The target is a FAS1 domain-containing protein from Pontibacter, possibly just one domain of it.

Target sequence: MTLTQNNLYIRFLLIALFAVWGRVGQAQENRPMMEYLVQERPVLAGLLTKAGLTPMLSGDAPITLFAPPESALQSINGESPERLRAILSSHIVRGIHLEQDLKEGKTLKSACSSTGLTVYRKKGQALINGVPIQRPNLQVRNGVVHGLGGLIRS

Starting minibinder sequence: MEIEVFLKYFEDILFVFVKVGKYRFFSPLMGKGKEEFKKILLEELEKVQKLSEEEAFEKLKKLLKKFKKRYGKRFEFYYRKDN

Predicted starting complex, target first:
Amino acid sequence: MTLTQNNLYIRFLLIALFAVWGRVGQAQENRPMMEYLVQERPVLAGLLTKAGLTPMLSGDAPITLFAPPESALQSINGESPERLRAILSSHIVRGIHLEQDLKEGKTLKSACSSTGLTVYRKKGQALINGVPIQRPNLQVRNGVVHGLGGLIRS
Amino acid sequence: MEIEVFLKYFEDILFVFVKVGKYRFFSPLMGKGKEEFKKILLEELEKVQKLSEEEAFEKLKKLLKKFKKRYGKRFEFYYRKDN
């Protein structure tokens, strides 16, 4: 794991610039969801934090996140915490929902709203409320992340 | 014992991840106090390195609770135990 023969103080200086980085490629992601998001999707992580949604993503229960692209997140940058929470909570669903399990007509219940998400399928691609899943099935330690082609609208 | 620390500044947030043995911590801090928090955290991590995983976990949890009292809504912390 580590090769240090020296005290921890020197390792802190070296590791503060870097600890783990990985183009581990196609292997499953071992990081918890928020650690993955902060490292790989920092705009979304920041908005989720401002929205007060990190408790939902940081617990032990499995969770599925439909992650908008950073370009779509520009349109909500600067919204109030309450508005961010309302918008982003629609992107969070309890449980593990792999793309192949998202069947036409299925309704998913968002984790903090009674609002349902409806699954459509078009030529083998899943759409969540009409928004395509472009990068499906990234499994993190406590759930799944699906990269969307846009922001889910309510 | 090995301790891993990952720090990320993004806009007005400092994200902190710490791994102590099988325990993981996540602590975002919004707004002022980031350098003070970082300094105190790293000093405590040095002190707990010679402790057992369980003792280090408990001491870090107590420290993070103090930061929650100090920073209020601008600070959160979460932890989990790996299998």

All structures and binding outcomes described here are computed predictions, not experimental measurements.

## Mutant 1

F6Q, F10L and F17R together are predicted to impair binding, so the starting design stays. On the binder's first strand, Q6 hydrogen-bonds to target Q39, where F6 packed, and L10 only grazes target P42 and V43, where F10 rested. On the second strand, R17 forms a salt bridge with target E35 but gives up F17's packing on target M34 and V38. The pose shifts, and the new polar contacts probably cannot repay the lost aromatic packing.

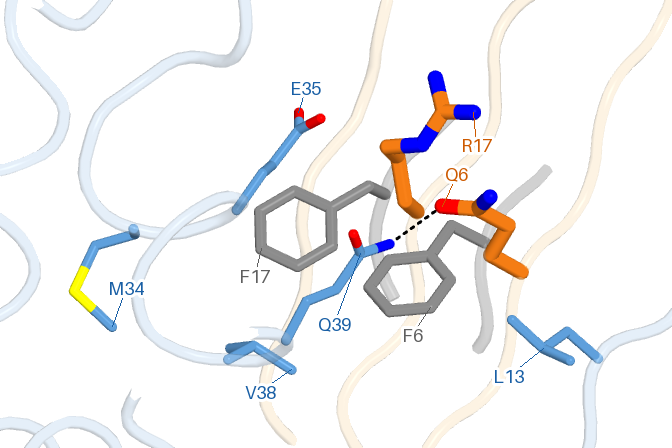
F6Q and F17R near target M34, E35, V38 and Q39, with old side chains gray, new ones orange and target residues blue. Only one of the repeated predictions is pictured each time, with dashes for its possible hydrogen bonds; some don't hold up in repeat predictions, and the text doesn't count them.

## Mutant 2

With E2D, F15T and R80K, predicted binding is greatly reduced, and none is kept. Binder F15, on the second strand, covers target V38, A45 and T49, while the small T15 reaches only V38. Binder K80 loses arginine's hydrogen bond to the backbone of target G59, and loop position 2 had little contact to lose. The shrunken hydrophobic cover is a plausible cause.

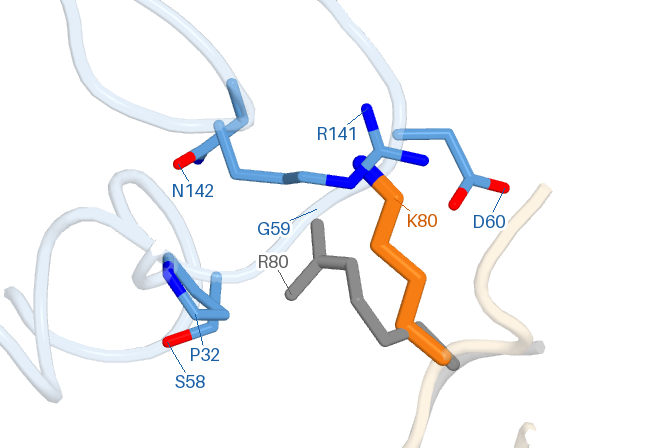
R80K beside target S58, G59 and D60.

## Mutant 3

The mutant carrying F15Y, R24W and F26Y is predicted to bind far worse and is dropped. The pose shifts, and binder Y15 trades packing on target T49 for a hydrogen bond to the backbone of target G46. On the third strand, Y26 still touches target M34 and W24 still touches target P32, but arginine's salt bridge to target E35 disappears. That loss may matter, though it is not isolated.

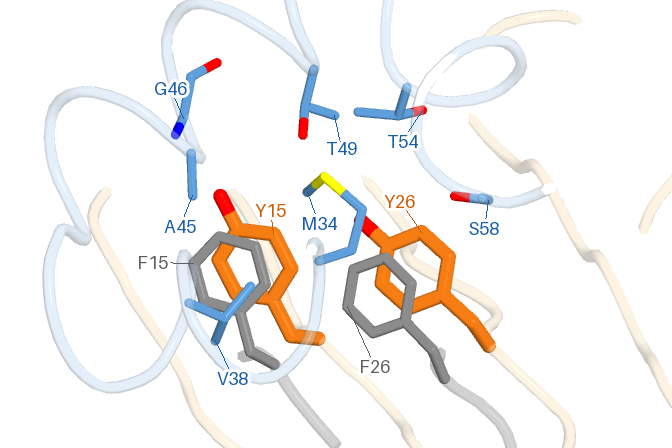
F15Y and F26Y with target M34, V38, G46 and T49.

## Mutant 4

L45M leaves predicted binding essentially unchanged and is not adopted. In the binder's first helix, leucine and methionine both pack on target F12, so either hydrophobic chain seems adequate.

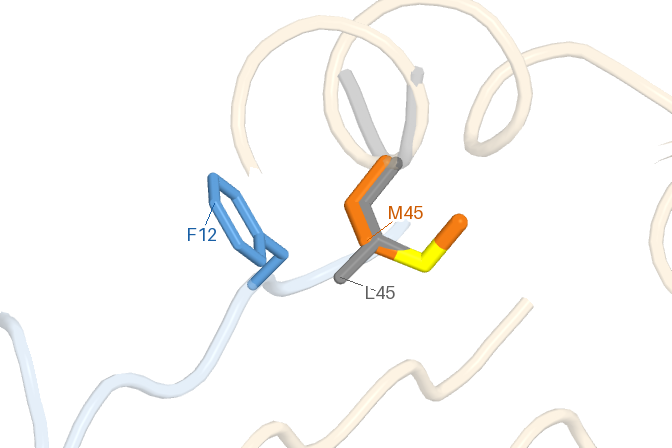
L45M beside target F12, with the old binder laid onto the new pose.

## Mutant 5

E11D, I13M and D82L are predicted to impair binding severely and are discarded. Binder D11 keeps the salt bridge to target K50, and M13 touches the same target residues as I13: G46, T49 and K50. Binder L82, in a loop, lies against target R141 but cannot pair with its charge as aspartate did. This is the clearest chemical loss, although binder F15 also slips off target A45.

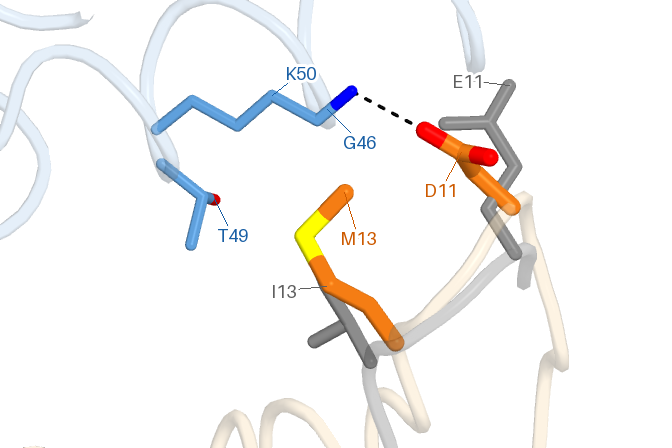
I13M and E11D facing target G46, T49 and K50.

## Mutant 6

Predicted binding is about the same with F6A, I13L and L42Y, so the starting design remains. Binder A6 loses target Q39 and Y42 loses target F12, while L13 keeps isoleucine's contacts. The pose shifts, bringing binder M30 against target K50. The lost contacts may be dispensable, or the rearrangement may compensate.

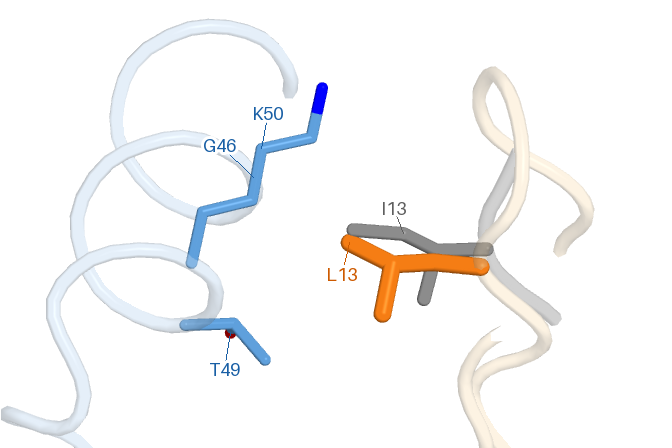
I13L against target G46, T49 and K50.

## Mutant 7

Y78F is predicted to improve binding and gives the best design so far. On the binder's fourth strand, tyrosine hydrogen-bonds to target T54 and packs on target P55 and S58. Phenylalanine replaces that bond with packing on T54 and keeps the rest. Because this mutation stands alone, it earns the credit. A hydroxyl must shed water to enter an interface, and here its bond may not cover that cost.

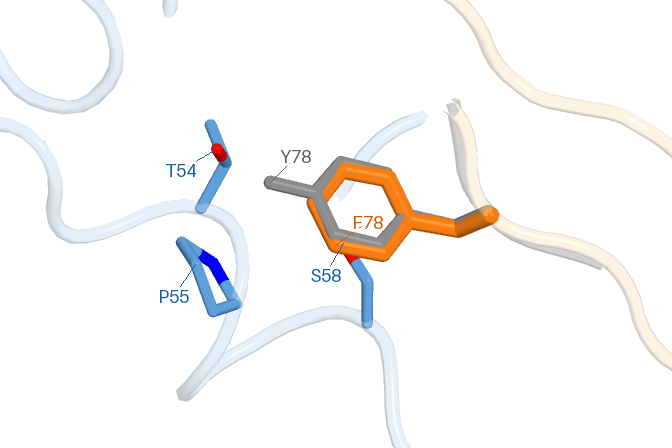
Y78F beside target T54, P55 and S58.

## Mutant 8

Combining E11A, F15Y and F78Y is predicted to impair binding, and the Y78F design stays. Binder A11 cannot form the salt bridge to target K50, and binder I13 also loses touch with that lysine. Binder Y15 gains hydrogen bonds to target T49 and the backbone of target A45, while Y78 regains its bond to target T54. Undoing Y78F and removing the charge pair could each contribute.

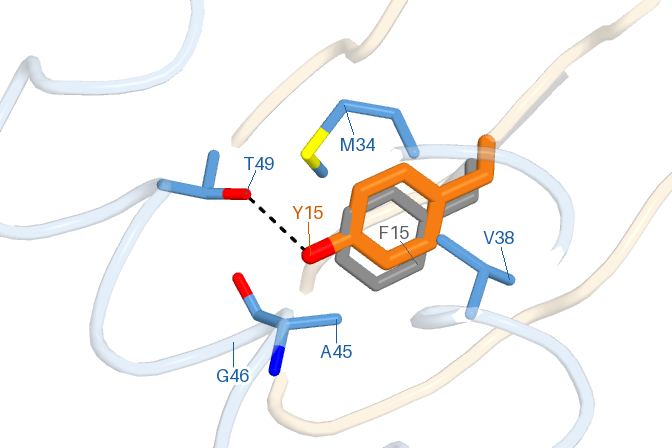
F15Y among target V38, A45 and T49.

## Mutant 9

I13H, F17T and D82T reduce predicted binding sharply and are set aside. No reliable pose emerges, so only the old contacts can guide us. Binder I13 packed on target G46, T49 and K50, F17 covered target M34, E35 and V38, and D82 paired with target R141. Making both hydrophobic residues more polar while removing a charge probably takes away too much.

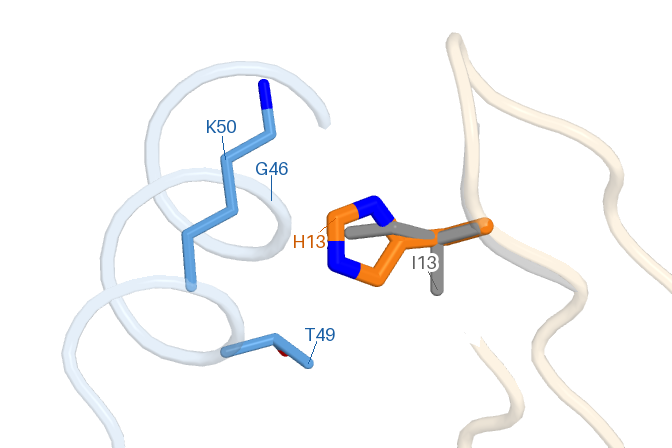
I13H near target G46, T49 and K50, with the mutant laid onto the earlier design's pose.

## Mutant 10

The mutant with F10Y, F15L and F78M is predicted to bind much worse and is not kept. Its placement is too uncertain to read new contacts. The binder's original phenylalanines lay on target P42, V43 and G46 (F10), V38, A45 and T49 (F15), and T54, P55 and S58 (F78). Losing the flat rings at 15 and 78 may spoil the fit, but the added hydroxyl at 10 could also contribute.

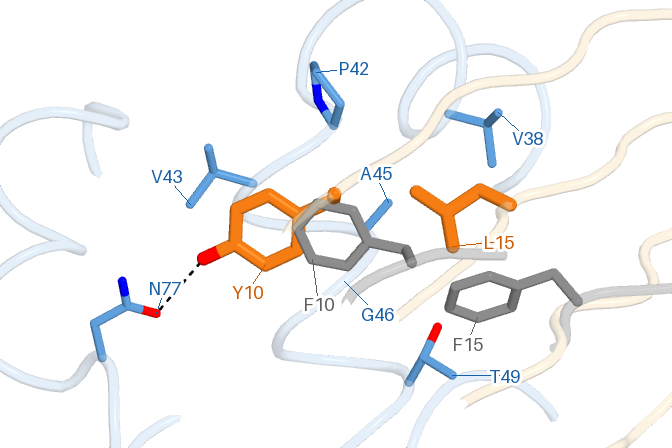
F10Y and F15L near target V38, P42, V43, A45 and T49.

## Mutant 11

Predicted binding is improved by F15Y, P28Y and E46M, and all are carried forward. On the third strand, binder P28 packed on target T49, whereas Y28 also reaches target T54 and hydrogen-bonds to it. Binder Y15 keeps target V38 and exchanges packing for hydrogen bonds to target T49 and the A45 backbone. Helix position 46 makes no lasting contact either way. Since F15Y also appears in mutants predicted to bind worse, Y28's longer reach is an appealing but unproven explanation.

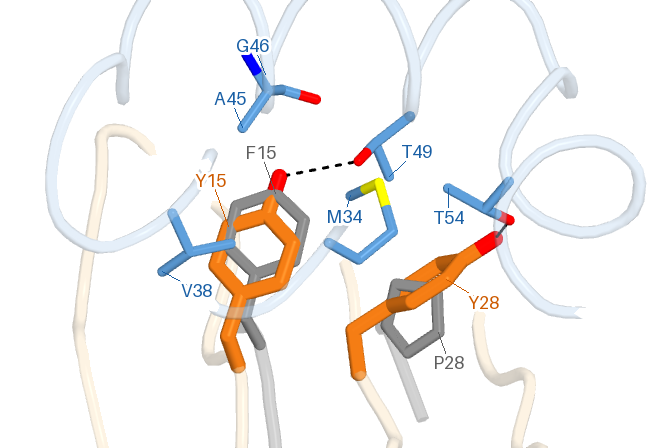
F15Y and P28Y with target V38, A45, T49 and T54.

## Mutant 12

L7M, K34T and K66E make little difference to predicted binding, so mutant 11 remains the best design so far. Binder L7 only brushed target L8, and M7 has no stable contact. Binder helix positions 34 and 66 stay clear of the target before and after, which fits the outcome despite a shifted pose.

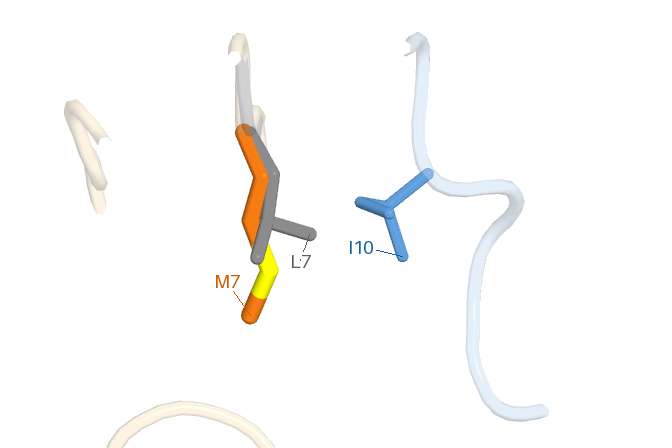
L7M near target I10, with the old binder laid onto the new pose.

## Mutant 13

With D82E, predicted binding is about the same, and aspartate is retained. Binder E82 preserves the salt bridge to target R141 and adds packing against it. The site appears to accept an acid of either length.

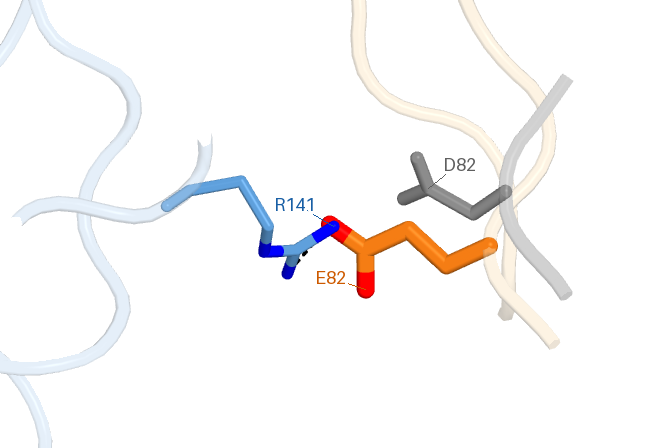
D82E beside target R141.

## Mutant 14

The mutant carrying F10V, M46K and R80K is predicted to bind better and becomes the best design so far. Binder V10 keeps target P42 but releases V43, and K46, like methionine, has no settled contact. Binder R80 by now only skims the target loop around D60, while K80, in a shifted pose, forms a salt bridge with D60. That pair may help, but R80K also appears in mutant 2 without it, so any benefit probably depends on context.

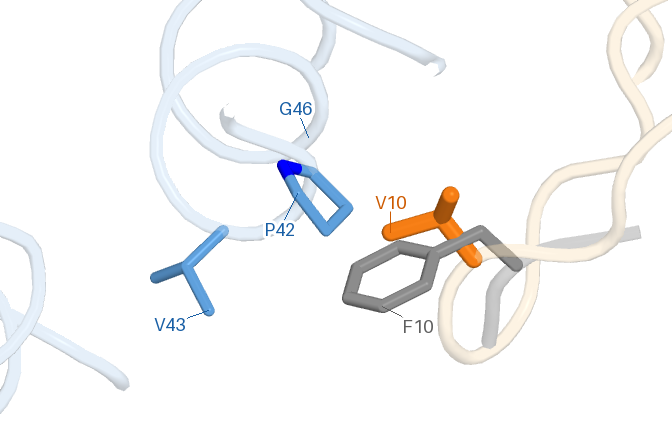
F10V beside target P42, V43 and G46.

## Mutant 15

Y15F, F26M and M30I leave predicted binding roughly unchanged and are not adopted. Binder F15 swaps tyrosine's hydrogen bonds for packing on target T49 and keeps V38. Binder M26 retains target M34 and adds T54, while position 30 still just grazes target T49. As the pose shifts, binder Y28 loses its bond to target T54 and binder D12 pairs with target K50. Gains and losses may cancel, and the hydroxyl at 15 looks optional.

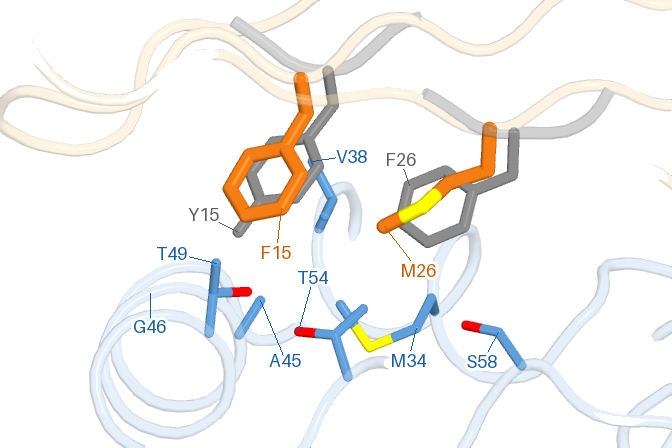
Y15F and F26M with target M34, V38, T49 and T54.

## Mutant 16

F6R, L7Q and K8Q, all on the first strand, are predicted to impair binding and are left out. Binder R6 keeps target Q39 and gains a salt bridge to target E35, but loses phenylalanine's packing on target V38. Q8 preserves lysine's packing and backbone hydrogen bond at V38, and Q7 makes no contact. The pose shifts, and binder R24 stops packing on target R141. Since F6A was tolerated in mutant 6, these contacts do not fully explain the result.

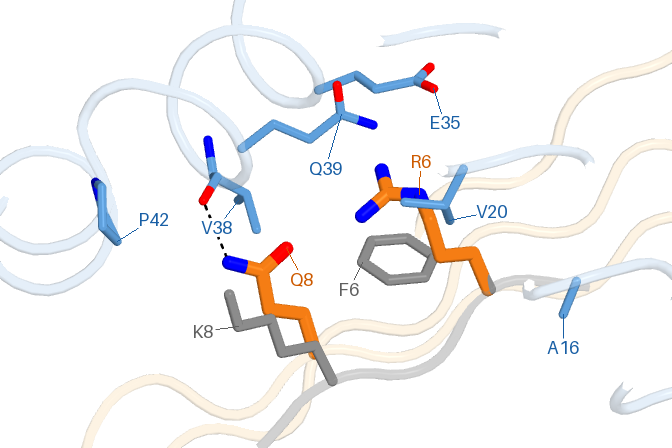
F6R and K8Q near target E35, V38 and Q39, with the old binder laid onto the new pose.

## The overall best design

Mutant 14 is the overall best, with a confidently modelled interface, and is predicted to bind far better than the starting design. It carries F10V, F15Y, P28Y, E46K, Y78F and R80K.

Final sequence: MEIEVFLKYVEDILYVFVKVGKYRFFSYLMGKGKEEFKKILLEELKKVQKLSEEEAFEKLKKLLKKFKKRYGKRFEFFYKKDN

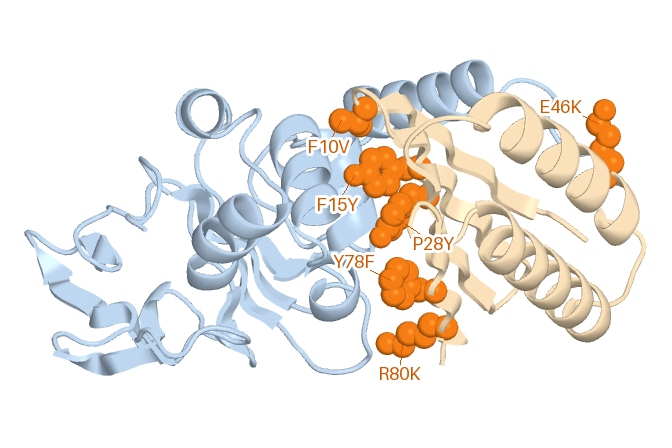
The whole final complex, with the target pale blue, the binder pale orange and side chains that differ from the start as orange spheres.

## What this target wants

The predictions favor a binder sheet that lays hydrophobic side chains across the target's helices. They favor phenylalanine or tyrosine at binder 15 over target V38 and T49, phenylalanine at 17 over target M34 and V38, and tyrosine at 28 reaching target T54. The firmest preference, tested alone, is phenylalanine over tyrosine at binder 78, against target T54, P55 and S58. Hydrophobic residues at binder 10, 13 and 26 complete this surface, with some freedom in size.

Around it, the favored designs pair charges: binder E11 with target K50, K80 with target D60, and either acid at 82 with target R141.

The predictions argue against replacing the rings at binder 15 and 17 with smaller or charged side chains, and against removing the charges at binder 11, 24 or 82. These cautions come from combined mutations, so each position's share remains uncertain.